Editing a nanobody against UPF0237 protein GT601_13760

The target is UPF0237 protein GT601_13760 from Acidaminobacter sp., possibly just one domain of it: MGAIQLKAVITVLGKDRPGIIAKIATALYEREVNIDDISQTIMQGLFTMVMIVDLGKLNTNIEELQAKMQEVENELGMQIRVKREEVFTAMHQI

The starting binder is a nanobody: QVQLVESGGGLVQAGGSLRLSCAASGSIGGIIMTGWYRQAPGKQRELVAAIVGEGELLYADSVKGRFTLSRDNAKNTVYLQMNSLKPEDTAVYYCNVRGLRVYWGQGTQVTVSS

In silico complex, binder last:
């Protein structure tokens, strides 16, 4: 097993509107979080996105990042969740 | 590789019912959306019904009150109960799952005769 990668998954769901990615990416930039991958789909006004991010240089902690994303969620009227990658992939819904 | 398998499509008279099933061949972790889309000839693929986030159900206006989406997590299966079918519901219906990856089924034909 190689070095532990400090990765998280950010999920975004809600009604499509301008500025979603910009607001999230800015919050990540300010915290020195790299975006490794984005998977986005917009269909009939429903915005869905999954981001894989690298927390290796995070200049705060995951709790603060989650709190910031709650703030963004409230501002945008979106559902935004931040989970460590291994927690996210262990969830089953189908 | 996990696959989505739809079943339950077919030919039915207007006013009839069909139940579509979508089963995953293995576990898909980290799902944020599971649902059904449809595409009629000459039209764009459109959302029919979805379970999003923490379980919120979304329906297209054209199917509200007639279609019911449900899931059985123990069977890794999602169902679309389609009642009071109309000729305009004729389409190929696709199961869709979104998480870290996006999965689509191959589609099942629903044909509603008048």
């Amino acid at each position: 097993m190689g070095a532990i990668q400090l990765k998280a998954v950010i999920t975004v769901l809600g009604k499509d509107r301008p500025g979603i990615i910009a607001k999230i990416a800015t919050a990540l930039y300010e915290r020195e979080v790299n975006i490794d991958d984005i998977s986005q789909t917009i269909m009939q006004g429903l915005f869905t996105m999954v981001m894989i991010v690298d927390l290796g240089k995070l200049n705060t902690n995951i709790e603060e990042l989650q709190a910031k994303m709650q703030e963004v969620e409230n501002e945008l009227g979106m559902q935004i969740r931040v989970k460590r990658e291994e927690v996210f992939t262990a969830m089953h819904q189908i | 590789q996990v696959q989505l398998v739809e079943s339950g499509g077919g030919l039915v008279q207007a006013g009839g019912s069909l139940r579509l099933s979508c089963a995953a061949s293995g576990s898909i972790g980290g799902i944020i959306m599971t649902g059904w889309y449809r595409q009629a000839p000459g039209k764009q693929r459109e959302l029919v019904a979805a379970i999003v986030g923490e379980g919120e159900l979304l329906y297209a206006d054209s199917v509200k009150g007639r279609f019911t989406l449900s899931r059985d997590n123990a069977k890794n299966t999602v169902y679309l109960q389609m009642n009071s079918l109309k000729p305009e519901d004729t389409a190929v219906y696709y199961c869709n799952v979104r998480g870290l990856r996006v999965y689509w089924g191959q589609g099942t034909q629903v044909t509603v005769s008048s």

Residues are numbered sequentially along each chain, without an antibody scheme. All structures and binding changes here are computed, and none has been checked by experiment.

The nanobody starts out lying across the target's strands. Its CDR1 reaches target Thr11, Leu13 and the C-terminal tail, CDR2 forms a salt bridge to target Arg81, and CDR3 rests against target Val9, Ile52 and Phe88. Framework residues meet target Met43, Gln44 and Ile94. Each round edits the current lead, the best design so far.

1. What does G30Y+R98F do? In CDR1, Gly30 makes a backbone hydrogen bond with target Met91, while CDR3's Arg98 grazes target Thr41 and Thr48. The pair is predicted to weaken binding. The variant cannot be placed reliably, so contacts cannot say which ring is responsible.

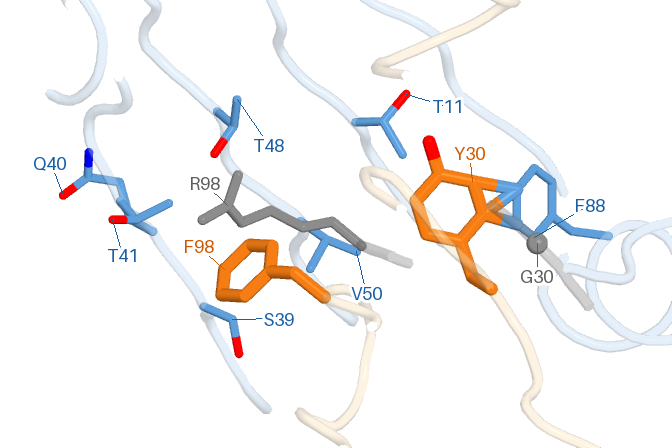
G30Y+R98F near target Thr11, Thr41 and Phe88, with old side chains gray, new ones orange and target residues blue. The close-ups each come from a single predicted structure, whose polar contacts are dashed; the discussion ignores those that don't recur across predictions.

2. How does CDR1 take I31F+I32S? Binder Ile31 lies against target Gln93 and Ile94, and Ile32 against target Thr11, Leu13 and Phe88. Predicted affinity falls sharply, and no dependable pose emerges. Serine may be too small and polar to replace that hydrophobic contact, though Phe31 could also contribute.

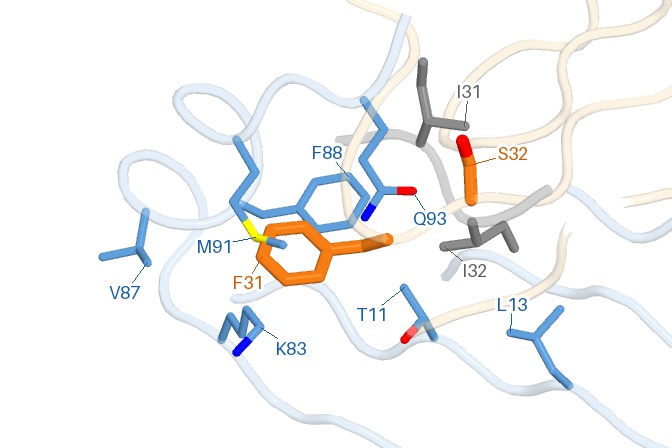
I31F+I32S laid onto the earlier pose, near target Leu13, Phe88 and Gln93.

3. What about G30N+M33S, also in CDR1? Gly30 has its backbone bond to target Met91, and Met33 touches target Leu46. This is predicted to stabilize the complex and becomes the current lead. The pose shifts: Asn30 meets target Val9, Ser33 meets target Met43, and binder Val52 gains target Leu13, Met43 and Leu46. Binder Ile31 leaves target Gln93, and Ile32 leaves target Leu13 and Phe88. Shortening residue 33 may let CDR2 settle onto the hydrophobic patch, but neither edit is tested alone.

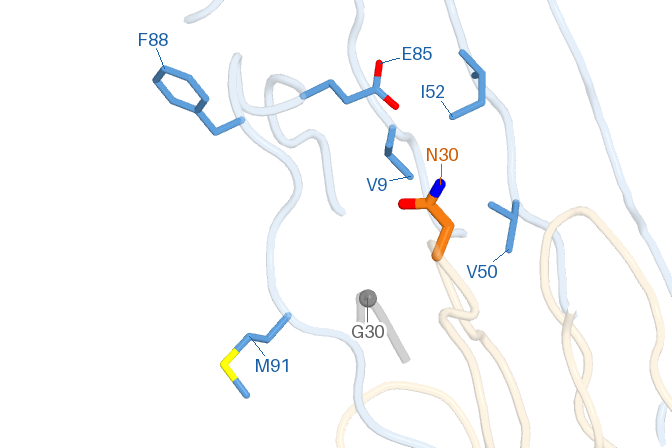
G30N among target Val9, Val50, Phe88 and Met91.

4. Where does E54R+L100F lead? CDR2's Glu54 pairs with target Arg81, and CDR3's Leu100 now sits against target Asp37, Ile38, Val50 and Ile52. The result is a large predicted loss, with an uncertain pose. Reversing the charge probably sets arginine against arginine, and a ring may fit poorly at 100.

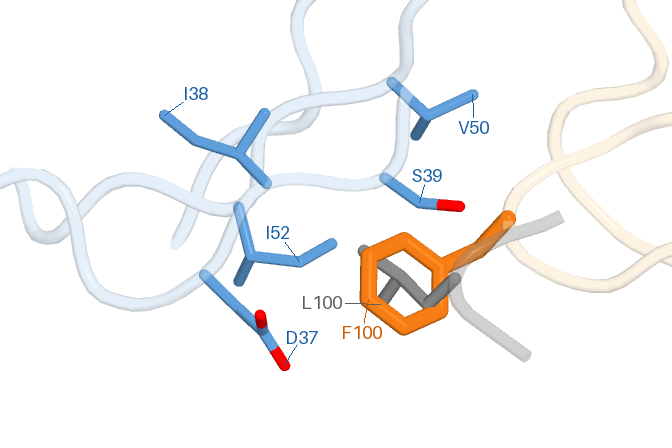
L100F beside target Asp37, Ile38, Val50 and Ile52.

5. What comes of I28S+L100I? CDR1's Ile28 only brushes target His92, while Leu100 occupies the patch around target Val50. Predicted affinity rises, and both edits join the current lead. Ile100 keeps leucine's partners and adds target Met51, while Ser28 skims target Met91 and His92. Binder Ile31 and Leu47 lose their packing with target Ile94 and Gln44, respectively. Isoleucine branches closer to the backbone and may fit these strands better, although shedding a little-used hydrophobic group at 28 could also help.

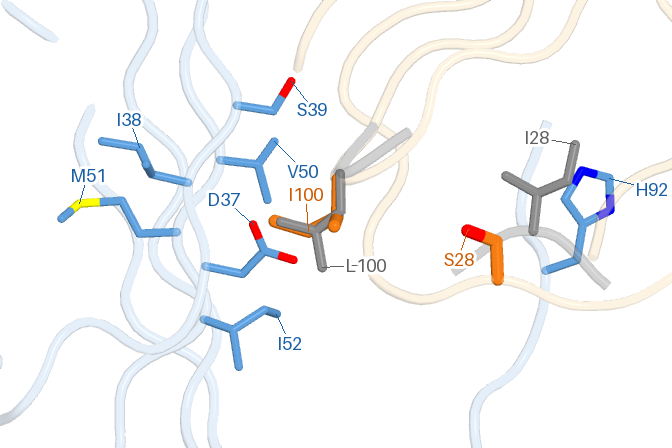
I28S+L100I with target Ile38, Val50, Met51 and His92.

6. How does I32Y+I100V fare? Binder Ile32 contacts target Thr11 and Val50, and Ile100 spans target Asp37, Ile38 and Val50 through Ile52. The edits are predicted to destabilize the complex greatly, and its arrangement is unresolved. Tyrosine might crowd one site while valine underfills the other.

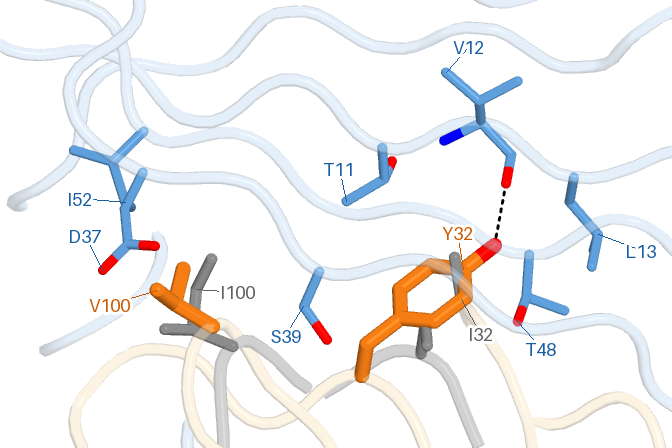
I32Y+I100V near target Thr11, Leu13, Asp37 and Ile52.

7. What happens with N30F+L58S? Binder Asn30 touches target Val9, and CDR2's Leu58 covers target Met43 and Leu46. Predicted affinity drops steeply. Phe30 adds target Thr11 and Lys83, and binder Leu47 gains target Met43. However, Ser58 makes no lasting contact, and binder Tyr59 loses its backbone hydrogen bond to target Gln44. Uncovering the hydrophobic patch plausibly outweighs the new contacts.

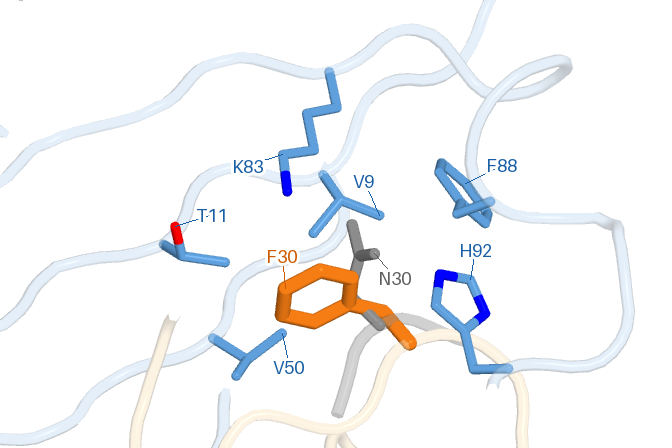
N30F near target Val9, Thr11 and Lys83.

8. And E54D+Y59W in CDR2? Glu54 leans on target Gln79 while pairing with Arg81, and Tyr59 bonds through its backbone to target Gln44. A predicted loss follows. The salt bridge and hydrogen bond both survive, and binder Leu47 regains target Gln44, but Asp54 misses target Gln79 and binder Ala24 loses target Ile94. Glutamate's reach may matter as well as its charge, though Trp59 could share the cost.

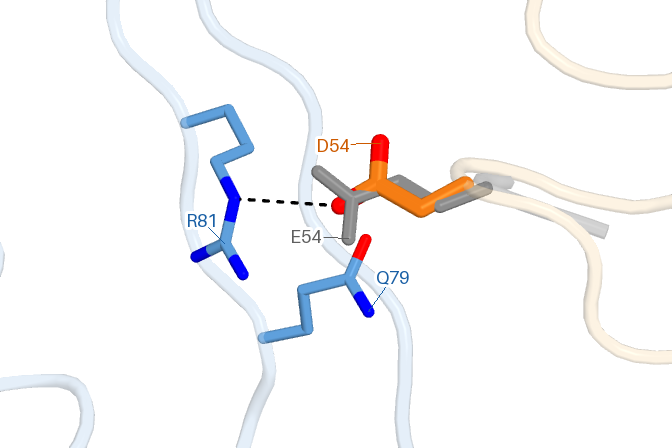
E54D beside target Gln79 and Arg81.

9. What is the effect of A50S+R98F? CDR2's Ala50 lightly touches target Met43, and Arg98 rests on target Thr41. Binding is predicted to weaken considerably. Ser50 stays marginal, while Phe98 spreads over target Ser39, Gln40, Thr41 and Met43. Binder Asn30 loses target Val9, and binder Val52 loses target Met43, so the ring may gain its contacts by displacing others.

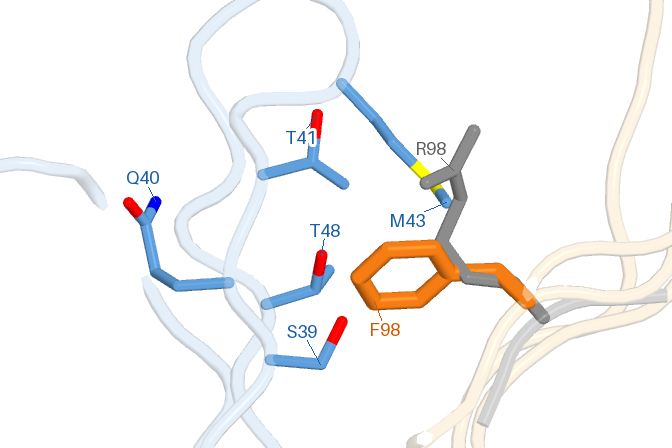
R98F over target Ser39, Gln40, Thr41 and Met43.

10. How does the interface respond to I31F+G53T? Binder Ile31 just reaches target Gln93, and CDR2's Gly53 skirts target Leu13 and Gln79. The predicted loss is large. Phe31 meets target Ile94, Thr53 meets target Thr11 and Leu13, and binder Leu47 gains target Met43 and Gln44. Yet CDR2 loses its salt bridge, its hydrogen bond to target Gln44 and Val52's contact with target Met43. A side chain at 53 may lever the loop out of position.

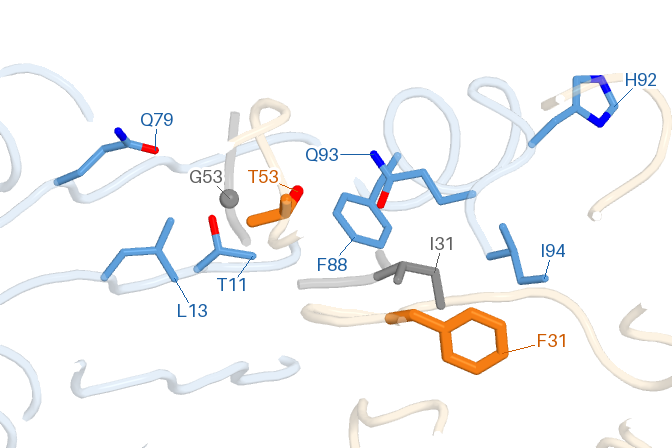
I31F+G53T with target Thr11, Leu13, Gln79 and Ile94.

11. What follows from S27T+I100K? CDR1's Ser27 brushes target Ala90 and His92, and Ile100 fills the patch around target Val50. Predicted affinity falls a long way, with no trustworthy placement. Despite target Asp37 nearby, lysine's charge probably suits this largely hydrophobic site poorly. The edit at 27 looks milder.

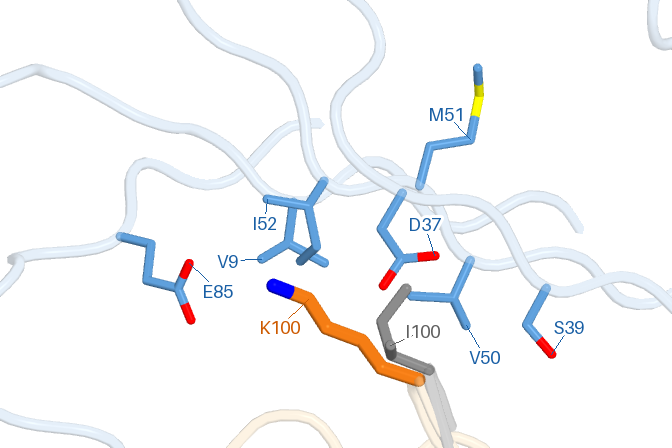
I100K laid onto the earlier pose, near target Asp37, Val50 and Ile52.

12. What does E54G+I100R bring? Binder Glu54 engages target Gln79 and Arg81, while Ile100 lies against target Val50, Met51 and Ile52. This is predicted to destabilize the complex severely, and the pose is unclear. Losing the salt bridge and putting a charge on the hydrophobic patch could each be costly.

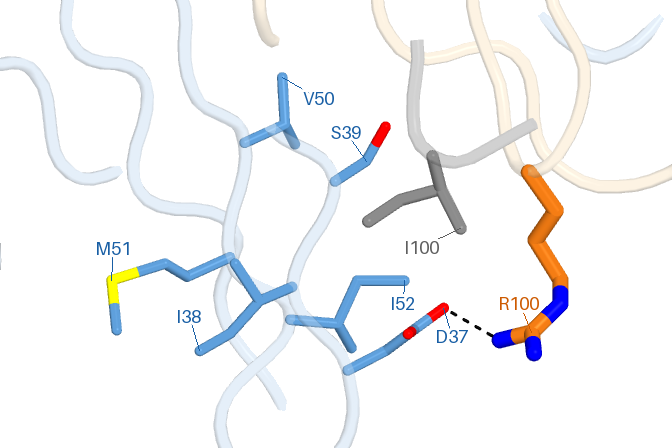
I100R near target Asp37, Ile38, Val50 and Ile52.

13. How about E54W+R98I? Binder Glu54 holds the salt bridge to target Arg81, and Arg98 contacts target Thr41. Binding is predicted to be much weaker. No convincing pose is available to explain it, but tryptophan cannot replace the charge pairing, and isoleucine may suit the polar surface near target Thr41 poorly.

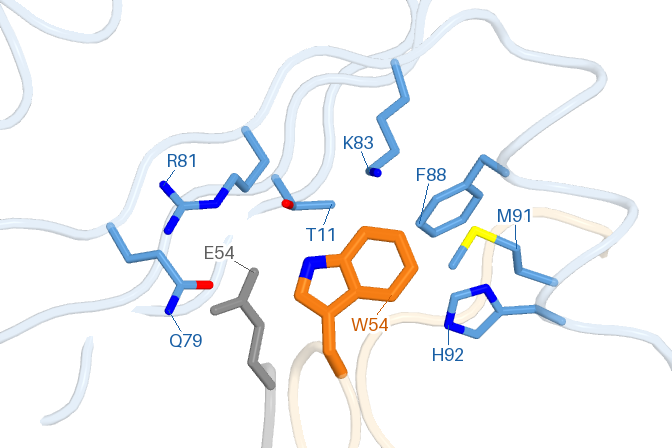
E54W near target Gln79, Arg81 and Lys83.

14. What does I100F+R101Y do to CDR3? Ile100 contacts target Asp37, Ile38 and Val50 through Ile52, while Arg101 has no stable partner. Predicted affinity falls markedly. Phe100 keeps only target Val50 and Ile52, and Tyr101 finds no steady contact. Binder Leu47 gains target Gln44, but Gly99 loses its backbone hydrogen bond to target Ser39, and Ile32 and Leu58 lose target Thr11 and Leu46, respectively. The ring at 100 may push CDR3 off the strand.

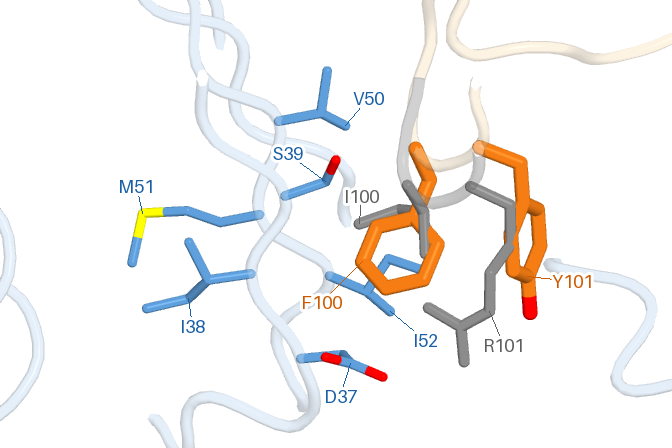
I100F+R101Y beside target Asp37, Ser39, Val50 and Ile52.

15. How does S28D+N30S play out in CDR1? Ser28 grazes target Met91 and His92, and Asn30 touches target Val9. Predicted affinity is essentially unchanged, so the current lead stays. Asp28 has no steady contact, Ser30 skims target Val9, Val50 and Ile52, and binder Leu47 gains target Met43 and Gln44. Both positions seem tolerant of small polar residues.

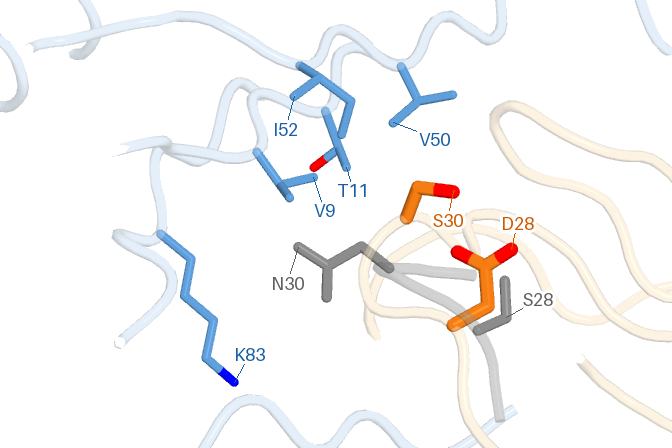
S28D+N30S near target Val9, Val50 and Ile52.

16. What about I100V+R101Y? Binder Ile100 reaches target Asp37, Ile38, Val50, Met51 and Ile52, while Arg101 lacks a regular partner. The pair is predicted to weaken binding substantially. Val100 loses target Ile38 and Met51, Tyr101 only brushes target Asp37, and binder Leu47 gains target Met43 and Gln44. Valine may be too short, but Tyr101 appears in round 14's loss too and could contribute.

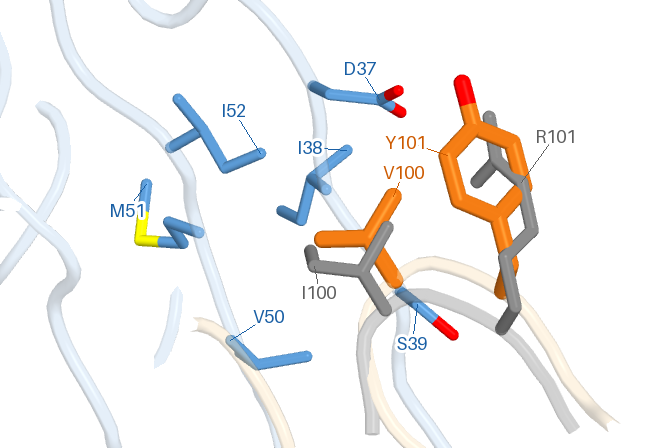
I100V+R101Y beside target Asp37, Ile38, Met51 and Ile52.

The best design overall is the one from round 5, carrying I28S+G30N+M33S+L100I. It is predicted to bind far more strongly than the start, with moderate confidence in its modelled interface: QVQLVESGGGLVQAGGSLRLSCAASGSSGNIISTGWYRQAPGKQRELVAAIVGEGELLYADSVKGRFTLSRDNAKNTVYLQMNSLKPEDTAVYYCNVRGIRVYWGQGTQVTVSS

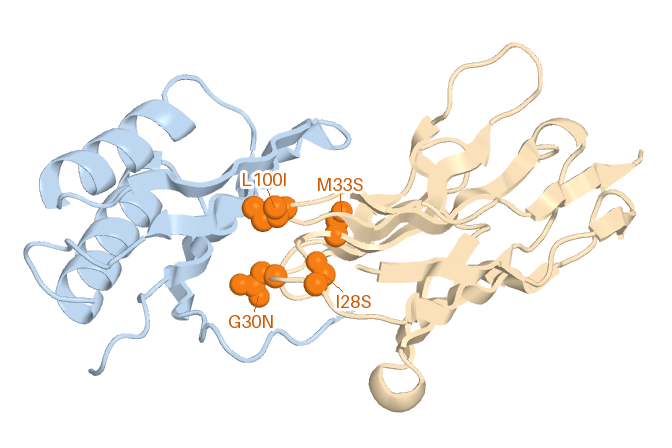
The final complex, with the target pale blue, the binder pale orange and side chains that differ from the start as orange spheres.

What does this target want from a binder? Since edits came in pairs, preferences at single positions remain inferences. The predictions favor well-fitted aliphatic side chains on its strands: binder Ile100 on the patch around target Ile38, Val50 and Ile52, binder Ile32 on target Thr11 and Val50, and binder Val52 and Leu58 over target Met43 and Leu46. They also favor glutamate at binder position 54, reaching target Gln79 and Arg81, and small polar residues at binder positions 28, 30 and 33.

The best model keeps backbone hydrogen bonds from binder Gly99 to target Ser39 and from binder Tyr59 to target Gln44. Binder Arg98 rests on target Thr41, while binder Ala24, Thr34, Arg71 and Asn76 gather around target Ile94.

The predictions argue against a ring, a positive charge or a shorter side chain at binder position 100, against losing the acid at 54 or the leucine at 58, and against added bulk at 53. Every variant with a new aromatic residue is predicted to bind more weakly, even where the ring gains contacts of its own.